Target, a bacterial sulfurtransferase: MNTELPERDGDGYLTDMNAWTPEVARAMAEDDEYELTDEKWQQILKAREYYDEFNVVPPIRKFSKYLGADQKAMFKLWLTGPMKPITKYGGLPKPTGCV

Starting minibinder: GLDEIEKKGEEIAKEMDEEDRKDFAEFFSDVLKEYKSGKINSEELKLLIILFRNMLDELEEFPDPDNKLSKKLYKKILKLINEVLKELQ

Computed backbone of the complex, before any changes:
């Protein structure tokens, strides 16, 4: 239960993206009381794959095409919007418009 | 009422490109139709309209440099969302 976490900034993002592991991600979500279902987890992994390939966080329309997924279904899954939790728990860069 | 809001939405959609119109239909127009036909109740409508607001917030926070929603259209859509939520209070 009390997993040692790498340092997180005030918005909950990892300060060192290289500290990310699947166990770190799960511990971050547990600490935030955020449910990471298997479906959400697979989308996080896909977002990391996209970032590794293209060196940018995908915008939602491009990401939904990359997944072959319906946008409305993605928002129903994540409810508050997919890309903020995906980037936070995926150890990806914080969005610049998030203030 | 909702009929007036729906008509306003149809006029605003004329200003949108094809991709924006598809999203607007999926998240707003079709949802209103489902409510009016009785397929969903007022609580379900409220949740789905909040979902649409969350989509707009996402587009602002993670913008696509290749396809940006204009600030004018963004504000018009937010106004429609708020009118629906007010009608459901």

All structures and binding effects described here are predicted by computation, not measured in a laboratory.

## Design 1: F27W and L51V

Q: Do F27W and L51V together weaken or strengthen predicted binding?

A: They weaken it, so the starting design remains the current lead. In that design, binder Phe27 rests against target Gln71, Lys72 and Phe75, and binder Leu51 against target Phe75, Lys76 and Leu79. Tryptophan may be too bulky or valine too short, but the variant cannot be placed reliably, so its contacts offer no explanation.

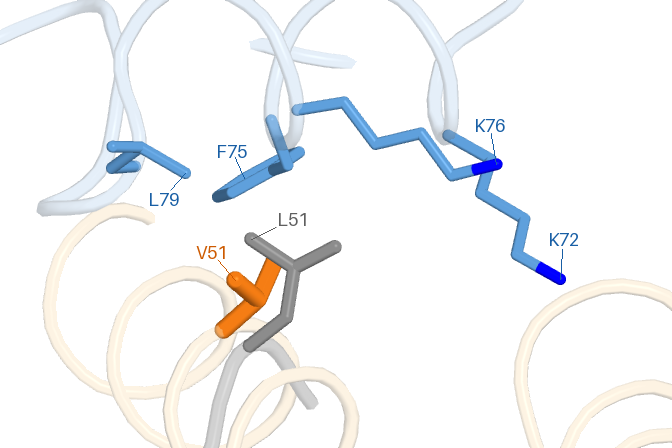
L51V laid onto the earlier pose, with the old side chain gray, the new one orange, and target Lys72, Phe75, Lys76 and Leu79 blue. The close-ups each come from a single predicted structure, whose polar contacts are dashed; the text goes by what most predictions agree on, which may be fewer bonds.

## Design 2: M55F

Q: True or false: M55F strengthens predicted binding.

A: True, modelled binding improves, and M55F is carried forward. On the binder's third helix, Met55 packs only against target Phe75, whereas phenylalanine also reaches target Ile60 and Gln71. The broader ring probably covers this largely nonpolar patch more fully.

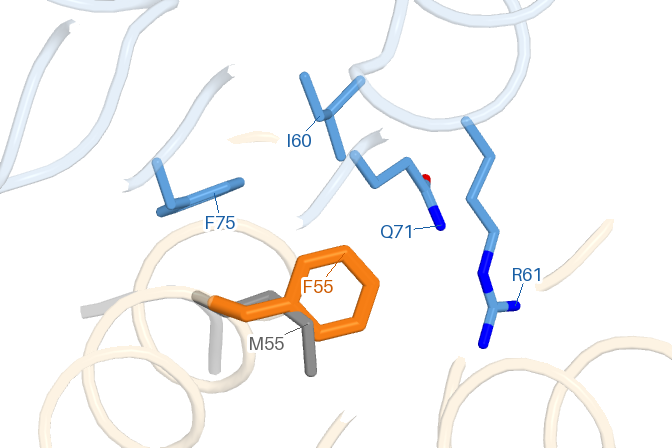
M55F beside target Ile60, Arg61, Gln71 and Phe75.

## Design 3: E26S and V31S

Q: Should E26S with V31S be considered a predicted gain-of-binding variant?

A: Yes, it is expected to gain binding, and both second-helix substitutions are kept. Binder Glu26 sits near target Asp70, another negative charge. Serine removes that pairing while preserving the backbone hydrogen bond to target Lys72. Binder position 31 only grazes that lysine before and after. Relief of repulsion is plausible, though neither substitution is tested alone.

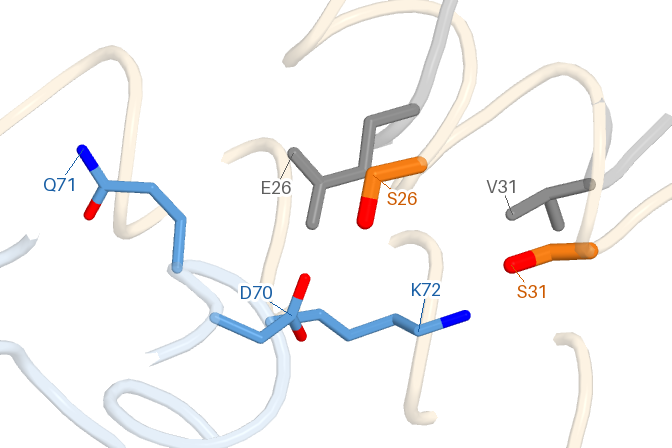
E26S and V31S near target Asp70, Gln71 and Lys72.

## Design 4: N67E

Q: True or false: N67E makes the design a weaker binder in the predictions.

A: False, it becomes a stronger predicted binder and the current lead. Binder Asn67, in a loop, hardly reaches target Arg61, but glutamate forms a salt bridge with it. The added length and negative charge seem well suited to this arginine.

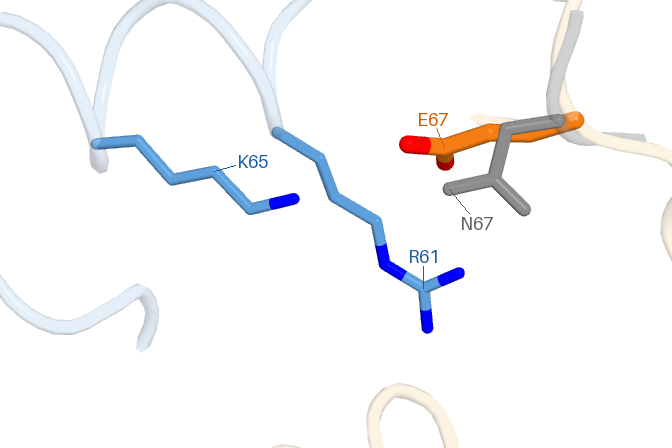
N67E with target Arg61 and Lys65.

## Design 5: L59Q

Q: Rank L59Q against the current lead: which is predicted to bind more strongly?

A: The current lead is, so leucine stays. Binder Leu59, on the third helix, lies against target Ile60 and Arg61, while glutamine only brushes them. A polar amide is probably a poor replacement for that hydrocarbon packing.

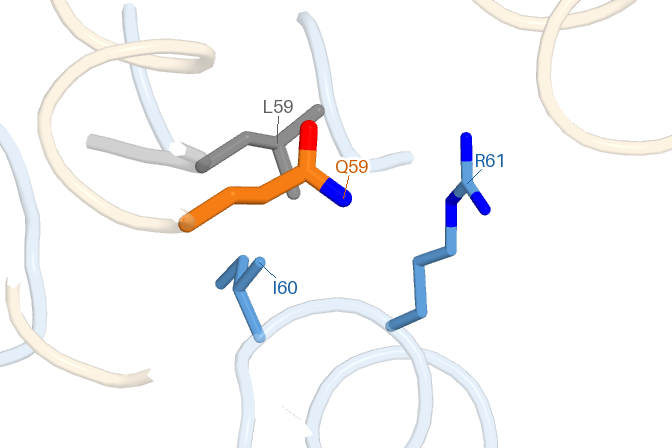
L59Q beside target Ile60 and Arg61.

## Design 6: L51M and F55Y

Q: With L51M and F55Y, is the binder expected to hold onto the target as well as before?

A: No, it is predicted to hold on less well, and both are dropped. Binder Met51 trades target Leu79 for Lys72. Binder Tyr55 keeps target Phe75 and hydrogen-bonds to target Arg61, but gives up packing against target Ile60 and Gln71. Lost packing at either position may outweigh the new bond.

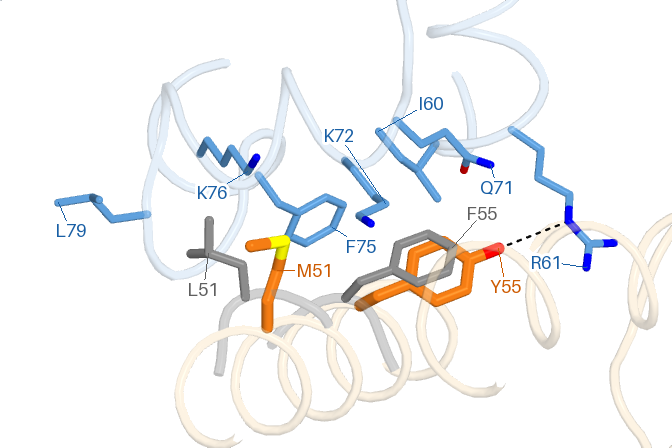
L51M and F55Y among target Ile60, Arg61, Gln71, Lys72, Phe75 and Leu79.

## Design 7: E67H

Q: Does E67H weaken or strengthen modelled binding?

A: It weakens it, so the binder keeps Glu67. Histidine replaces the salt bridge to target Arg61 with a hydrogen bond. Since both asparagine and the mostly neutral histidine trail glutamate, negative charge appears to matter here.

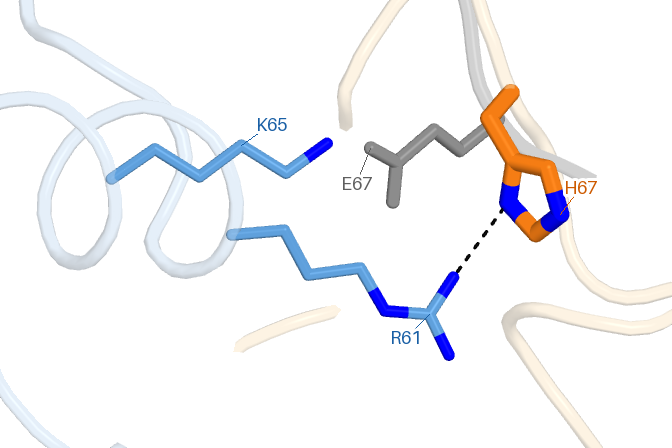
E67H with target Arg61 and Lys65.

## Design 8: F62S

Q: True or false: F62S strengthens predicted binding.

A: False; computed binding gets weaker, and the current lead stands. From the binder's loop, Phe62 lies against target Met83, Lys84 and Pro95. Serine loses these contacts and merely skims target Pro59, while the binder's third helix loses its packing against target Ile60. The large ring may help seat this whole region.

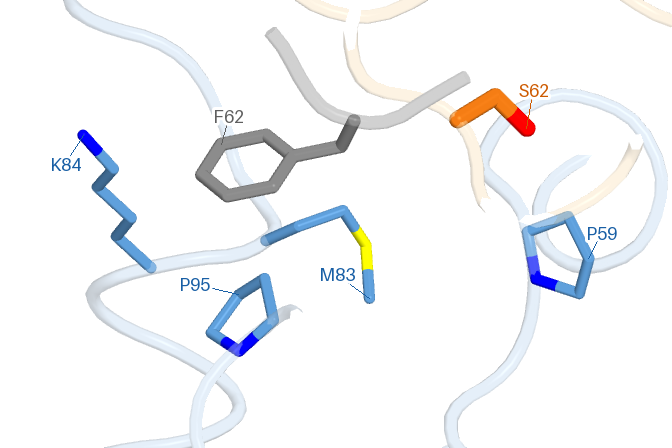
F62S near target Pro59, Met83, Lys84 and Pro95.

## Design 9: E58L

Q: Should E58L be considered a predicted gain-of-binding variant?

A: No, the predicted loss is large, and E58L is discarded. Binder Glu58, on the third helix, fits against target Ile60, Phe75, Gly81 and Met83 and hydrogen-bonds to that methionine's backbone. Leucine cannot make this bond and retains only target Ile60. Binder Asn54 also loses its hydrogen bond to target Leu79, and binder Glu61 its salt bridge to target Lys84, suggesting that the carboxylate anchors its neighbours too.

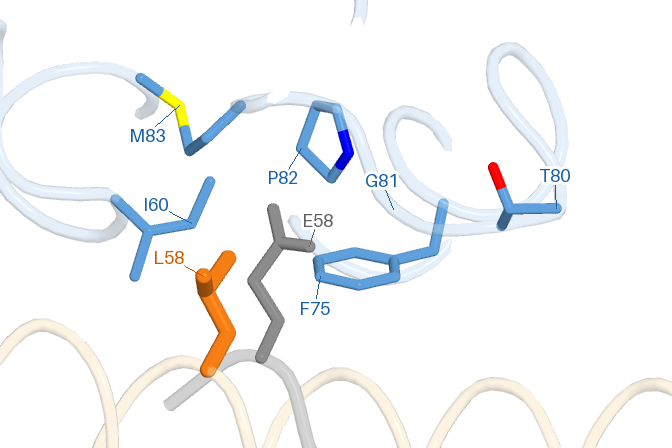
E58L among target Ile60, Phe75, Gly81 and Met83.

## Design 10: E19G and L59D

Q: True or false: E19G with L59D makes a weaker predicted binder.

A: True, modelled binding weakens, and neither is kept. Binder Glu19, on the second helix, touches target Arg61 and pairs with target Lys65; glycine makes no lasting contact. Binder Asp59 gains a salt bridge to target Arg61 but leaves target Ile60, and binder Asp23 loses its own bridge to that arginine. Either substitution could be responsible.

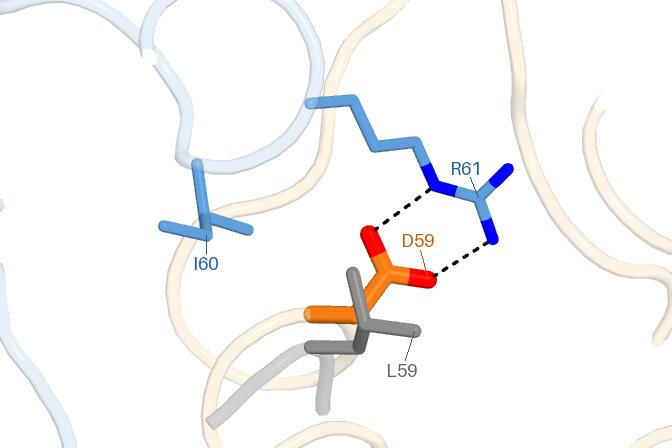
L59D beside target Ile60 and Arg61.

## Design 11: L51D

Q: Rank L51D against the current lead: which has the stronger computed binding?

A: The current lead does, and it stays. Binder Leu51 spans target Phe75, Lys76 and Leu79, while aspartate reaches only the phenylalanine. Binder Asn54 also loses its bond to the target backbone. A short, charged side chain seems ill suited to this greasy surface, despite the nearby lysine.

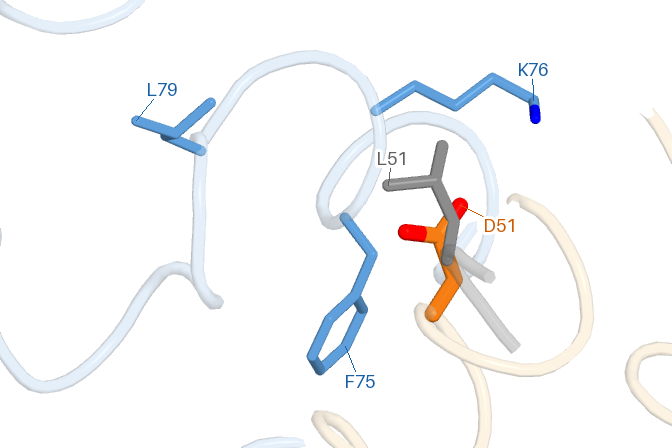
L51D with target Phe75, Lys76 and Leu79.

## Design 12: F55R and E61V

Q: With F55R and E61V, is the binder expected to hold onto the target as well as before?

A: Yes, and even better in the prediction, making this the current lead. Binder Arg55 leaves target Ile60, keeps target Phe75 and hydrogen-bonds to target Gln71, although it sits near the like-charged target Arg61. Further along the helix, binder Val61 exchanges a salt bridge with target Lys84 for packing against that lysine and target Pro95. The new contacts apparently outweigh the costs, but this design cannot apportion the credit.

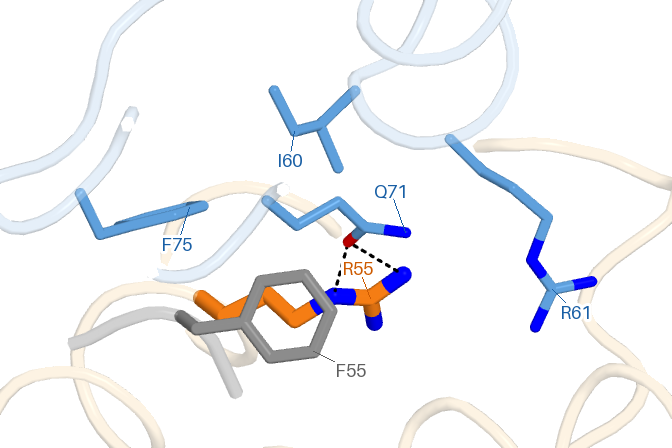
F55R beside target Ile60, Arg61, Gln71 and Phe75.

## Design 13: P63G

Q: Does P63G weaken or strengthen predicted binding?

A: It weakens it greatly, so proline stays. Binder Pro63 only brushes target Pro59, and glycine has no stable contact, a difference too small to explain the result. Rigid proline may hold the loop in shape. Consistent with that, binder Val61 and Phe62 lose packing against target Lys84 and Val57, respectively.

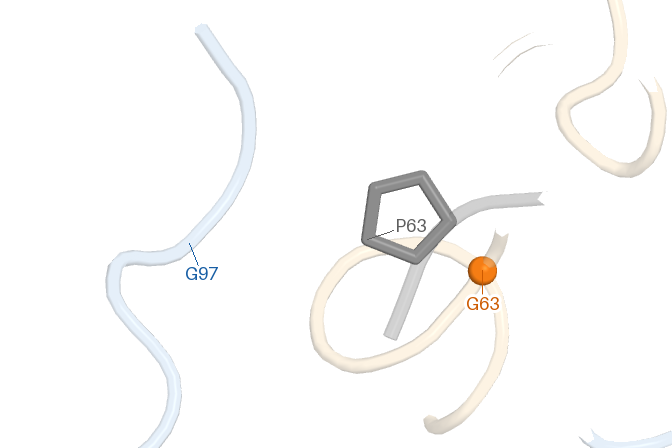
P63G with target Gly97.

## Design 14: F27V and N54L

Q: True or false: F27V with N54L strengthens modelled binding.

A: False; predicted binding gets much weaker, and both are discarded. Binder Phe27 covers target Gln71, Lys72 and Phe75, whereas valine scarcely reaches the lysine. On the third helix, binder Leu54 still meets target Phe75 and Thr80 but lacks asparagine's hydrogen bond to the backbone of target Leu79. Both losses may contribute.

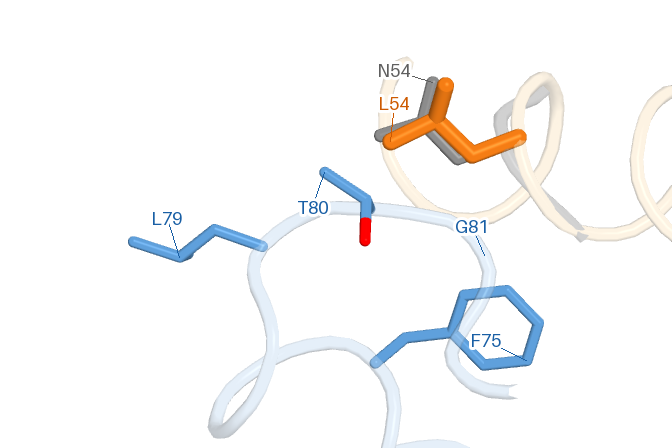
N54L near target Phe75, Leu79, Thr80 and Gly81.

## Design 15: S26E and V61E

Q: Should S26E with V61E be considered a predicted gain-of-binding variant?

A: No, it is computed to lose binding, so neither starting residue returns. Binder Glu26 adds contacts with target Lys72 but again approaches target Asp70. Binder Glu61 regains its salt bridge to target Lys84 and adds a backbone hydrogen bond with target Gly97, while giving up valine's packing against target Pro95. Repulsion, lost packing or both may cost more than these polar contacts repay.

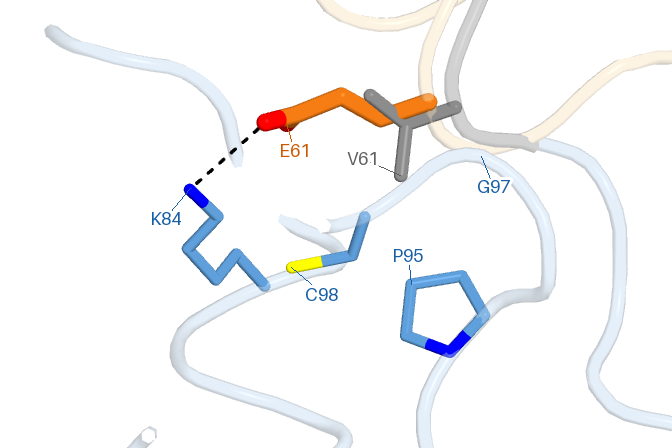
V61E beside target Lys84, Pro95, Gly97 and Cys98.

## Design 16: L51Y and E58Q

Q: True or false: L51Y with E58Q makes a weaker predicted binder.

A: True, expected binding falls, and the current lead is unchanged. Binder Tyr51 keeps target Phe75 and Lys76 but misses Leu79. Binder Gln58 retains the hydrogen bond to target Met83, while its packing shifts from target Phe75 and Gly81 to Pro82. Tyrosine's fit or the missing charge could be the cause.

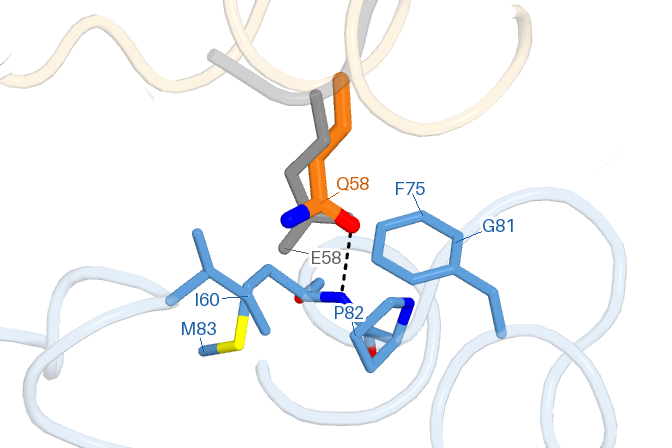
E58Q among target Phe75, Gly81, Pro82 and Met83.

## Design 17: E58D

Q: Rank E58D against the current lead: which is predicted to bind more strongly?

A: Neither; they look equivalent, and the current lead keeps Glu58. Aspartate loses target Gly81 but still contacts target Phe75 and Met83 and accepts the hydrogen bond from the methionine's backbone. A carboxylate making that bond seems to matter more than its exact reach.

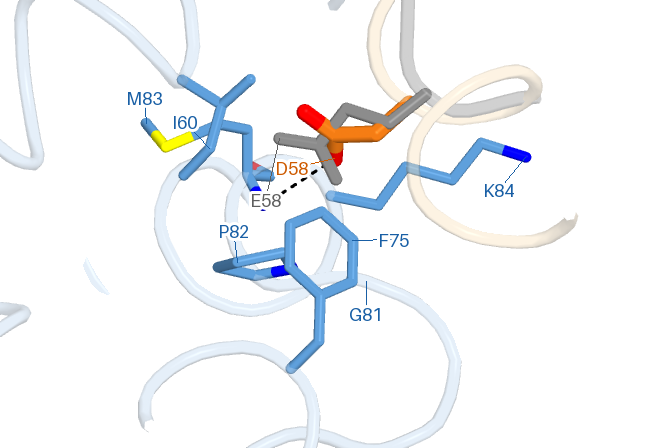
E58D among target Phe75, Gly81, Met83 and Lys84.

## What the predictions favor

The best design is Design 12, predicted to bind far better than the start, from which it differs by E26S, V31S, M55R, E61V and N67E.

Its sequence: GLDEIEKKGEEIAKEMDEEDRKDFASFFSDSLKEYKSGKINSEELKLLIILFRNRLDELEVFPDPDEKLSKKLYKKILKLINEVLKELQ

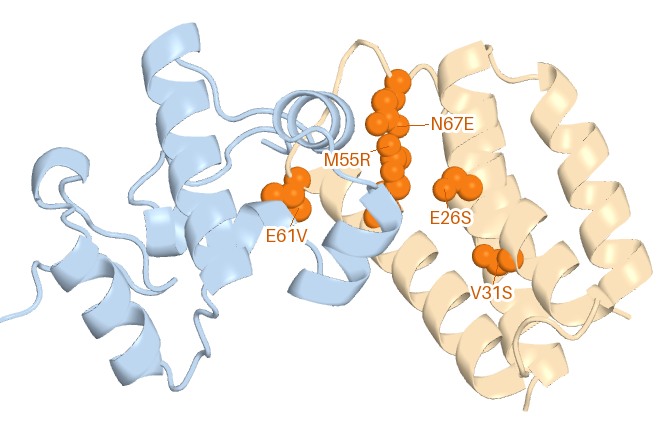
The whole final complex, with the target pale blue, the binder pale orange, and side chains that differ from the start as orange spheres.

Around target Phe75, the predictions favor hydrophobic cover from binder Phe27 and Leu51, although position 27 is only changed alongside other substitutions. Binder position 55 does better with phenylalanine than methionine, and better again with arginine when Val61 accompanies it. Hydrogen bonds to the target backbone also appear important: binder Asn54 to target Leu79, and glutamate or aspartate at binder position 58 to target Met83.

Near target Lys84 and Pro95, the predictions favor nonpolar packing by binder Val61 and Phe62, with binder Pro63 probably bracing the loop. The target's basic Arg61, Lys62 and Lys65 are met by the binder's acidic Glu19, Asp20, Asp23, Asp64, Asp66 and Glu67, the last having the most direct support.

On the binder, the predictions argue against aspartate at 51, polar replacements for Leu59, a small side chain at 62 and probably an acid at 26, which faces target Asp70. Above all, they disfavor leucine at binder position 58, glycine at 63, and giving up the binder's Phe27 ring and Asn54 hydrogen bond together.